Side-chain substitutions in a minibinder against a Chloroflexota NTPase

The binder covered a patch of a Chloroflexota NTPase formed by several strands, their adjoining loops and one side of a helix. This surface mixed aromatic and aliphatic side chains with charged groups and accessible backbone. All structures and outcomes described here were computed, and no affinity was measured.

Target sequence: MAPTQAGEGPNCRVISPTPTRVVYFGCGKDCGVRGGPLTPPKVLLTGRPGIGKTTAIMRFLESVPSRRCRGFYTQEWREGGQRVGFWAITLAGERAVLAHVDFSRRHAVGRYGVDVAAFEALVLPELEGRGGAVDLFVLDEIGKMECLSPRFQEAVWRLLEGPVPLLGTIPLQGGGPFIERVRARPDVALWPVTPSNRDALPRQLLERFSVWWAQASEHREGGTP

Starting binder, 63 residues: MRRVYRIANRLLILGYRDARAFERLERRLSRRDARRVAAILERSRRAGLRLSPLVERFIRRHR

Predicted starting complex, target first:
């Protein structure tokens, strides 16, 4: 369930969507040491399909093997060079078919039918954080197919409001009212992916999230809503 | 949504999470439905994706 926006207001923290180390420490003066914001980062990579968003996330995840990451990513299903569907794959390695040209078109995006129930069954338990603390949620993608699920929309909104950092992808434009509202959140940092910056993104992601993880380990639970 | 695609997706998920539920679903399938589901799952294997041991066994049993 997406919020209908009320109360958007003076308490929103805005996190700059720059891919560099633009961080705020809250002291108002140059402290000589740069730290991250006091709220967990919510970073969404955006850009044209196929530009390398999933690859950047996976390379970043390889650099933090000690972190407890949960969520999912998607892969194209190709036969004979033609894309016929999409897989959804959890970070725990479980998979199901998200969409296929041969699926019923009761729920559809373009020429693909979408199995909303299977997607929910696969992914929502991972987003509930069962089994202990979570250092990062990964949502690749907050896109048109996934958002056919109202339950997924509700989970996304809850995670964006929650205390755990989030890294995901989102369509460059469009996608419907919910996706537009996510993109418009002032606390979401939109990082564009281009051919010229994509190879540097894993290190920039590592820098951004590592700053927060270091600060969070120094603080009591006071920053959690 | 076609029933056999739904069953294939359920078996994929159950193969990771609940072997008893997997086997209960397998027992309820007609021979025709089991063959059709196995064909769908085998197509996913040919696309290069790893399958759970229970799903691989299902494909072998119902080819």

In the starting model, the binder's first helix ran along target residues Glu94 to Val97 and reached Asp102, Phe103 and the helix bearing Ala118 to Leu122. Its third helix and the following loop faced target Trp77 and Trp87. Every substitution was made in the binder and compared with the best design so far, initially the starting sequence.

(1) With p.Asn9Gln, predicted binding was much weaker, and the mutant was set aside. Asn9, in the first helix, had hydrogen-bonded to target Asp115 and the backbone of Val97 while packing against Val97 and Ala118. The mutant could not be placed reliably on the target. Glutamine retains the amide but adds a methylene, which probably carried the group beyond the position its partners required.

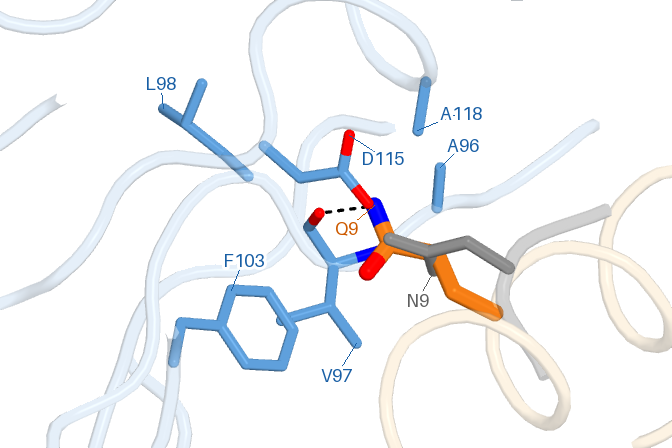
The p.Asn9Gln substitution near target Val97, Asp115 and Ala118, with the old side chain in gray, the new one in orange and target residues in blue. Here and below, any dashes link polar atoms that lie close in one sampled model; some don't hold up in repeat predictions, and the text doesn't count them.

(2) The p.Leu12Met substitution left predicted binding essentially unchanged and was not adopted. Leu12, also in the first helix, had only grazed target Trp87, Arg95, Ala96 and Val97, whereas methionine packed against Trp87. A flexible hydrophobic residue of similar size seemed acceptable here, but its contact brought no evident advantage.

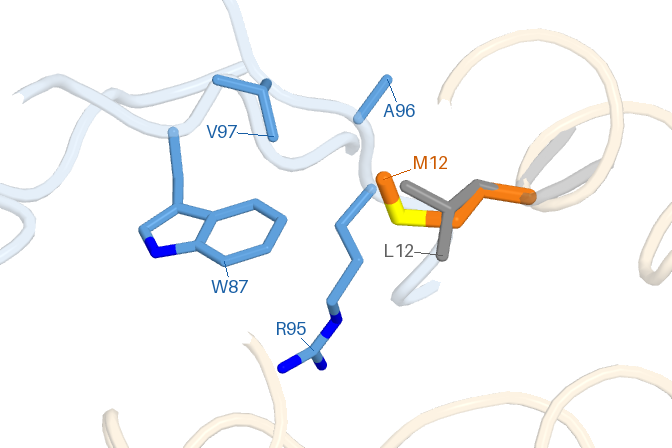
The p.Leu12Met substitution beside target Trp87, Arg95, Ala96 and Val97.

(3) The p.Leu12Phe mutant was expected to be a weaker binder, so leucine stayed. Like methionine, phenylalanine replaced the glancing contacts of leucine with packing on target Trp87. That shared contact could not explain the different outcomes, although a rigid ring may have been harder to accommodate than a flexible chain.

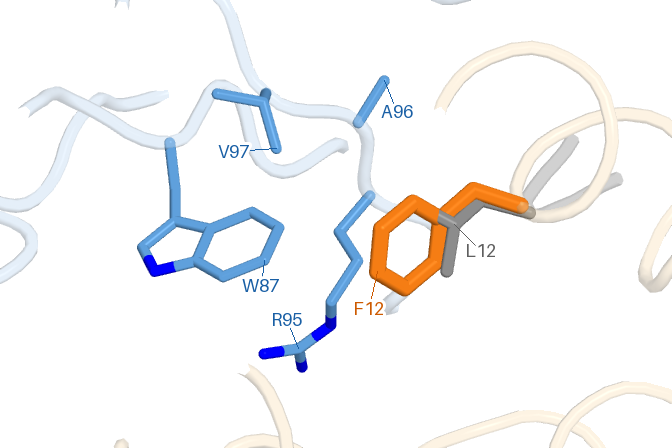
The p.Leu12Phe substitution with target Trp87 and Arg95 to Val97.

(4) The modelled interface deteriorated sharply with p.Arg17Tyr, which was discarded. Arg17 of the binder's first helix had packed against target Glu94, formed a salt bridge with it and hydrogen-bonded to the backbone of Ala121 and Leu122. No dependable binding arrangement emerged for the mutant. Tyrosine lacks the charge and the spread of donors that presumably let arginine bridge the target's strand and helix.

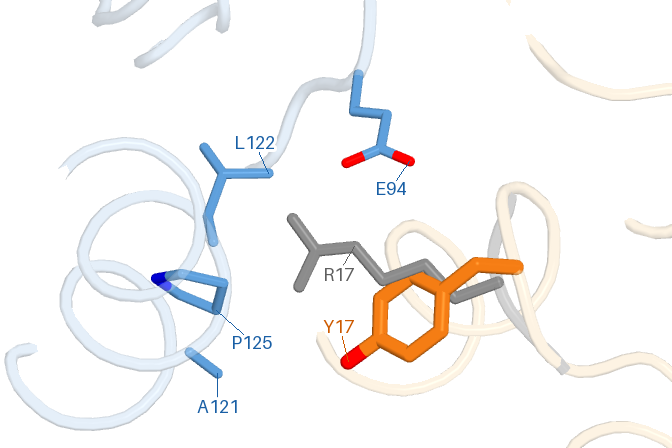
The p.Arg17Tyr mutant laid onto the earlier design's pose, near target Glu94, Ala121, Leu122 and Pro125.

(5) The p.Arg17Phe substitution was expected to reduce affinity greatly and was not kept. Again the binder's position was uncertain, so no new contacts could be assigned. Phenylalanine can supply neither the salt bridge to target Glu94 nor side-chain hydrogen bonds. Together, the aromatic mutants suggested that hydrophobic bulk was a poor exchange for arginine's polar interactions.

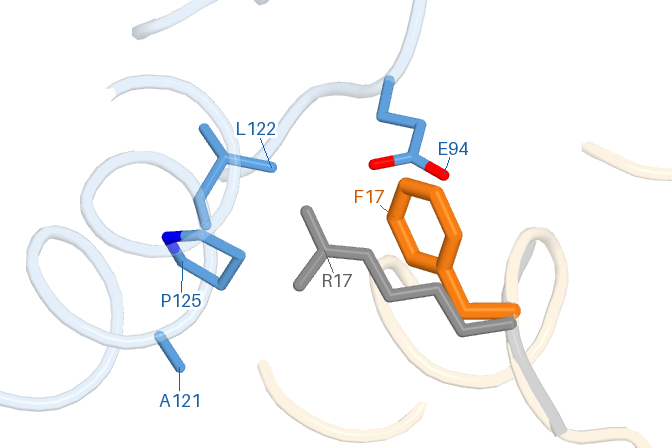
The p.Arg17Phe mutant superimposed on the earlier design's pose, with target Glu94, Ala121, Leu122 and Pro125.

(6) With p.Ser44Ala, predicted binding was much stronger, and this mutant became the best design so far. Ser44, in the third helix, had packed against target Trp77 and Trp87, and alanine kept the Trp77 contact. Elsewhere, binder Arg50 now packed against target Arg95, bringing like charges close. These contacts alone did not account for so large a gain. Alanine favors helices and avoids placing a hydroxyl against an aromatic surface, and either property may have helped.

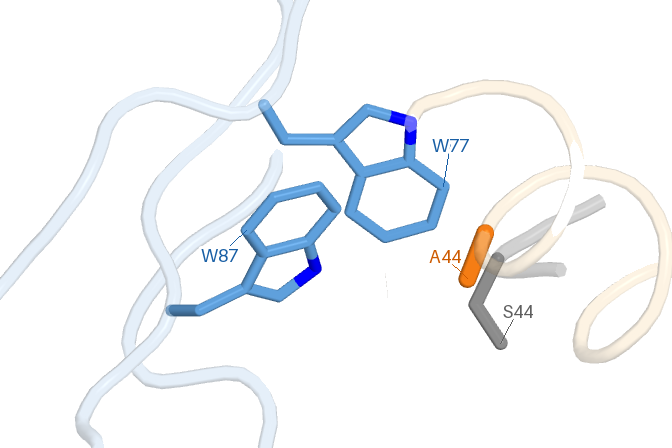
The p.Ser44Ala substitution next to target Trp77 and Trp87.

(7) The p.Ala44Arg mutant was expected to be a far weaker binder, and alanine was retained. Where Ala44 had rested on target Trp77, the arginine mutant had no trustworthy placement. Arginine can stack on tryptophan, but a long, charged side chain probably found too little room where the helix approached the target so closely.

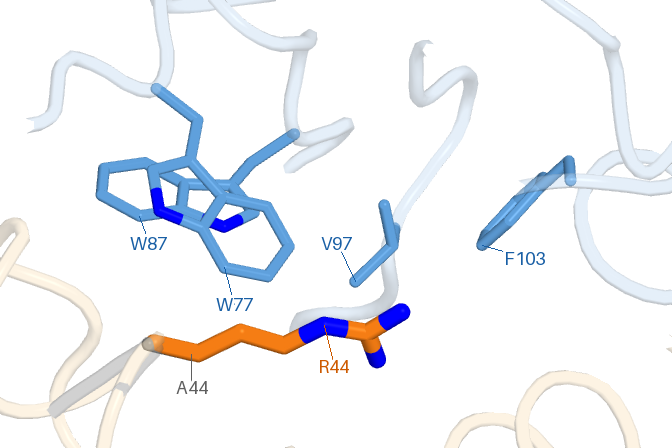
The p.Ala44Arg mutant laid onto the earlier design's pose, among target Trp77, Trp87, Val97 and Phe103.

(8) Introducing p.Ala47Trp made the modelled interface deteriorate markedly, and it was dropped. Ala47, a turn further along the third helix, had packed on target Trp77 and Trp87, but the new tryptophan made no persistent contact. Binder Ala44 traded Trp77 for Trp87, Leu12 gained packing on Trp87, Ile13 lost target Leu122, and Arg50 no longer held its charge near target Arg95. Such scattered changes suggested that the binder had shifted to accommodate the indole.

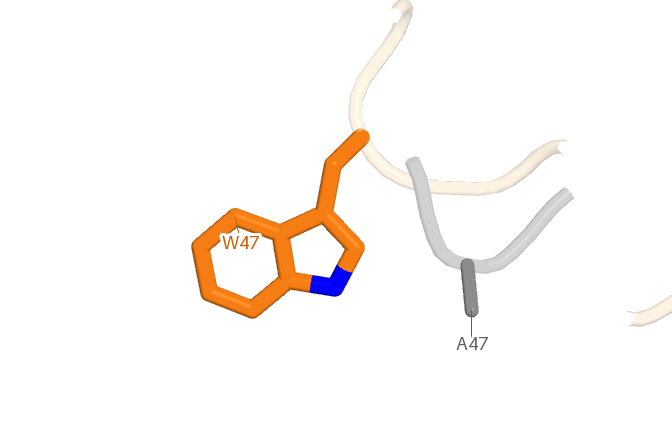
The p.Ala47Trp substitution, with the old binder laid onto the new pose and no target residue close enough to be drawn.

(9) Predicted binding was about the same with p.Leu54Ala, which was not carried forward. Neither leucine nor alanine at this position in the fourth helix touched the target consistently, which plausibly explained the indifference to side-chain size.

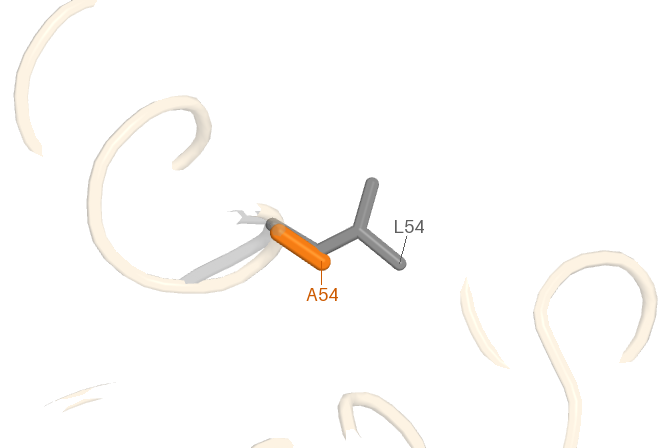
The p.Leu54Ala substitution, with no target residue near enough to be shown.

(10) The p.Asn9Tyr substitution was expected to reduce affinity severely, so asparagine remained. The mutant had no well-defined position on the target. A phenol ring was unlikely to reproduce the compact amide's hydrogen bonds to target Val97 and Asp115. As with glutamine, the result pointed to a site needing polar groups at a short, particular reach.

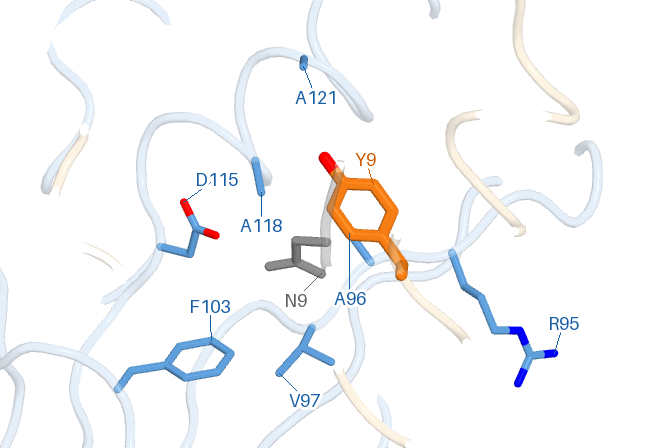
The p.Asn9Tyr substitution near target Val97, Phe103, Asp115 and Ala118.

(11) With p.Ile13Arg, predicted binding was far weaker, and the mutant was not retained. Ile13, in the first helix, had packed against target Ala96, Ala118 and Leu122, whereas arginine packed only on Ala121. Binder Tyr16 also lost its hydrogen bond to the backbone of target Arg95. New packing of binder Arg17 on target Glu94 and a hydrogen bond from the Arg50 backbone to target Arg95 did not compensate. The nonpolar patch apparently suited a compact hydrophobic residue better than a long, charged one.

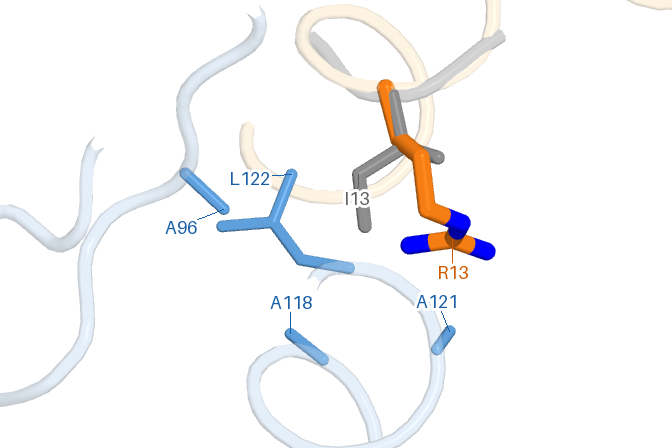
The p.Ile13Arg substitution with target Ala96, Ala118, Ala121 and Leu122.

(12) The p.Ile40Phe substitution was expected to enhance affinity, and it joined p.Ser44Ala in the best design so far. Ile40, in the third helix, had scarcely reached target Trp77, while phenylalanine packed against Trp77, His100 and Phe103. Binder Arg43 gained a salt bridge to target Asp102, although Tyr5 lost its hydrogen bond to that residue and its packing on His100. The ring probably filled space within an aromatic cluster that isoleucine had left open.

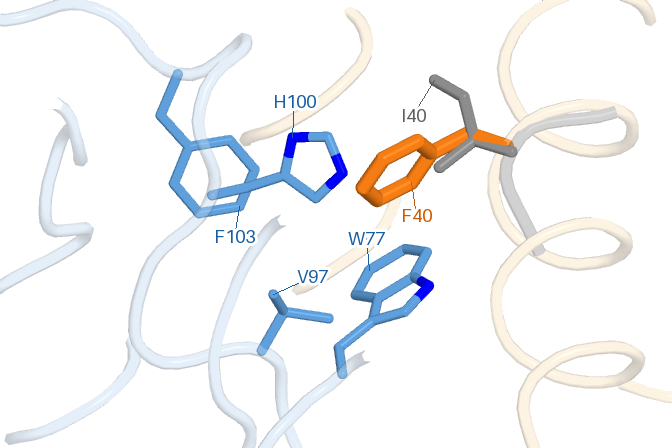
The p.Ile40Phe substitution among target Trp77, Val97, His100 and Phe103.

(13) The p.Leu12Val mutant was expected to be a much weaker binder and was discarded. In this background Leu12 packed on target Ala96, and so did valine, leaving the loss unexplained by contacts. Valine is shorter and, being branched at the beta carbon, less suited to helices. The series at this position was consistent with a preference for leucine-like size and flexibility.

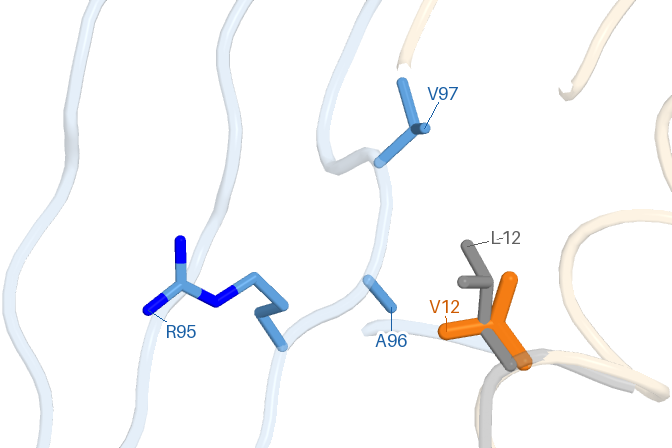
The p.Leu12Val substitution beside target Arg95, Ala96 and Val97.

(14) The modelled interface deteriorated greatly with p.Ala44Tyr, and alanine stayed. Tyrosine kept the contact with target Trp77 and added Trp87 and Val97, while the like-charge approach of binder Arg50 to target Arg95 disappeared. These seemingly favorable changes did not explain the outcome. Since alanine had also outperformed serine and arginine, the position probably needed a small nonpolar residue that let the helix sit close.

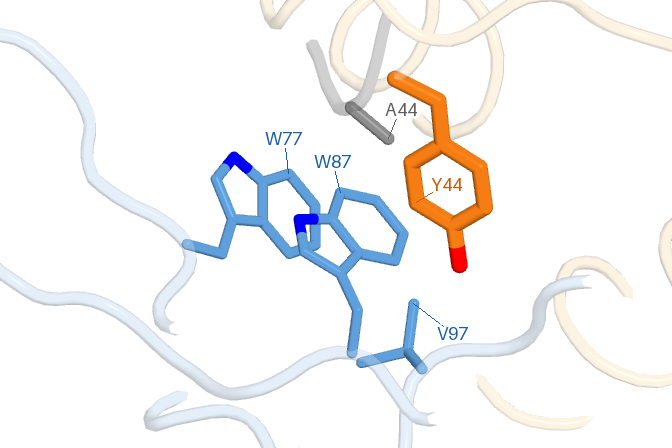
The p.Ala44Tyr substitution with target Trp77, Trp87 and Val97.

(15) The p.Arg50Glu substitution had no appreciable effect on predicted binding and was not adopted. In the loop after the third helix, Arg50 had packed against target Arg95 despite their shared charge. Glutamate preserved the packing and formed a salt bridge. If this pair was largely exposed, water may have dampened both repulsion and attraction.

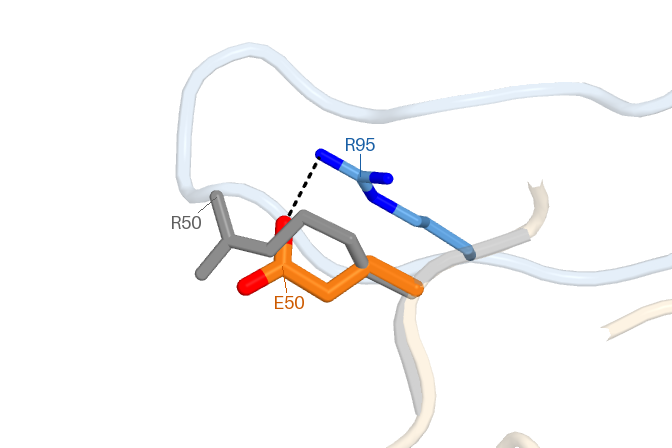
The p.Arg50Glu substitution next to target Arg95.

The best design overall was mutant 12, carrying p.Ile40Phe and p.Ser44Ala. Its interface was modelled with confidence, and its predicted binding was much stronger than that of the starting design.

Final binder: MRRVYRIANRLLILGYRDARAFERLERRLSRRDARRVAAFLERARRAGLRLSPLVERFIRRHR

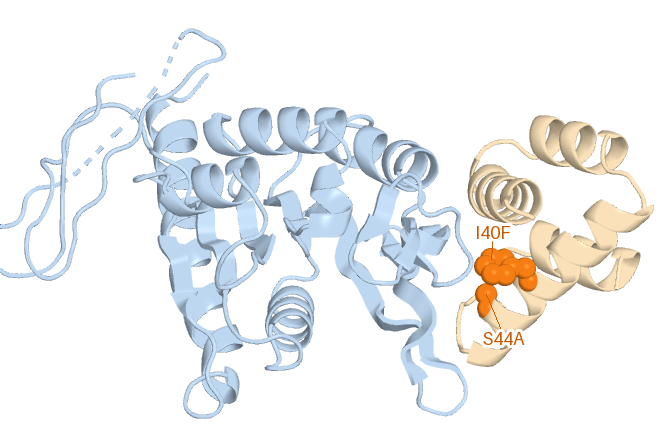
The whole final complex, with the target in pale blue, the binder in pale orange and the side chains changed by p.Ile40Phe and p.Ser44Ala as orange spheres.

On the binder's first helix, the predictions favored a short amide at position 9 for target Asp115 and the Val97 backbone, and arginine at 17 for Glu94 and the backbone of Ala121 and Leu122. Between them, they favored isoleucine at 13 against target Ala96, Ala118 and Leu122, and leucine or methionine at 12. On the third helix, they favored phenylalanine at 40 among target Trp77, His100 and Phe103, with alanines at 44 and 47 lying close to Trp77. Binder Arg2, Tyr5, Tyr16, Arg43 and Leu49 also contacted the target but were never varied, and the substitutions at 50 and 54 made little difference. The predictions argued against longer residues at 9, phenylalanine or valine at 12, arginine at 13, aromatics at 17 and bulk at 44 or 47. Added size was favored only where the target appeared to have room for it.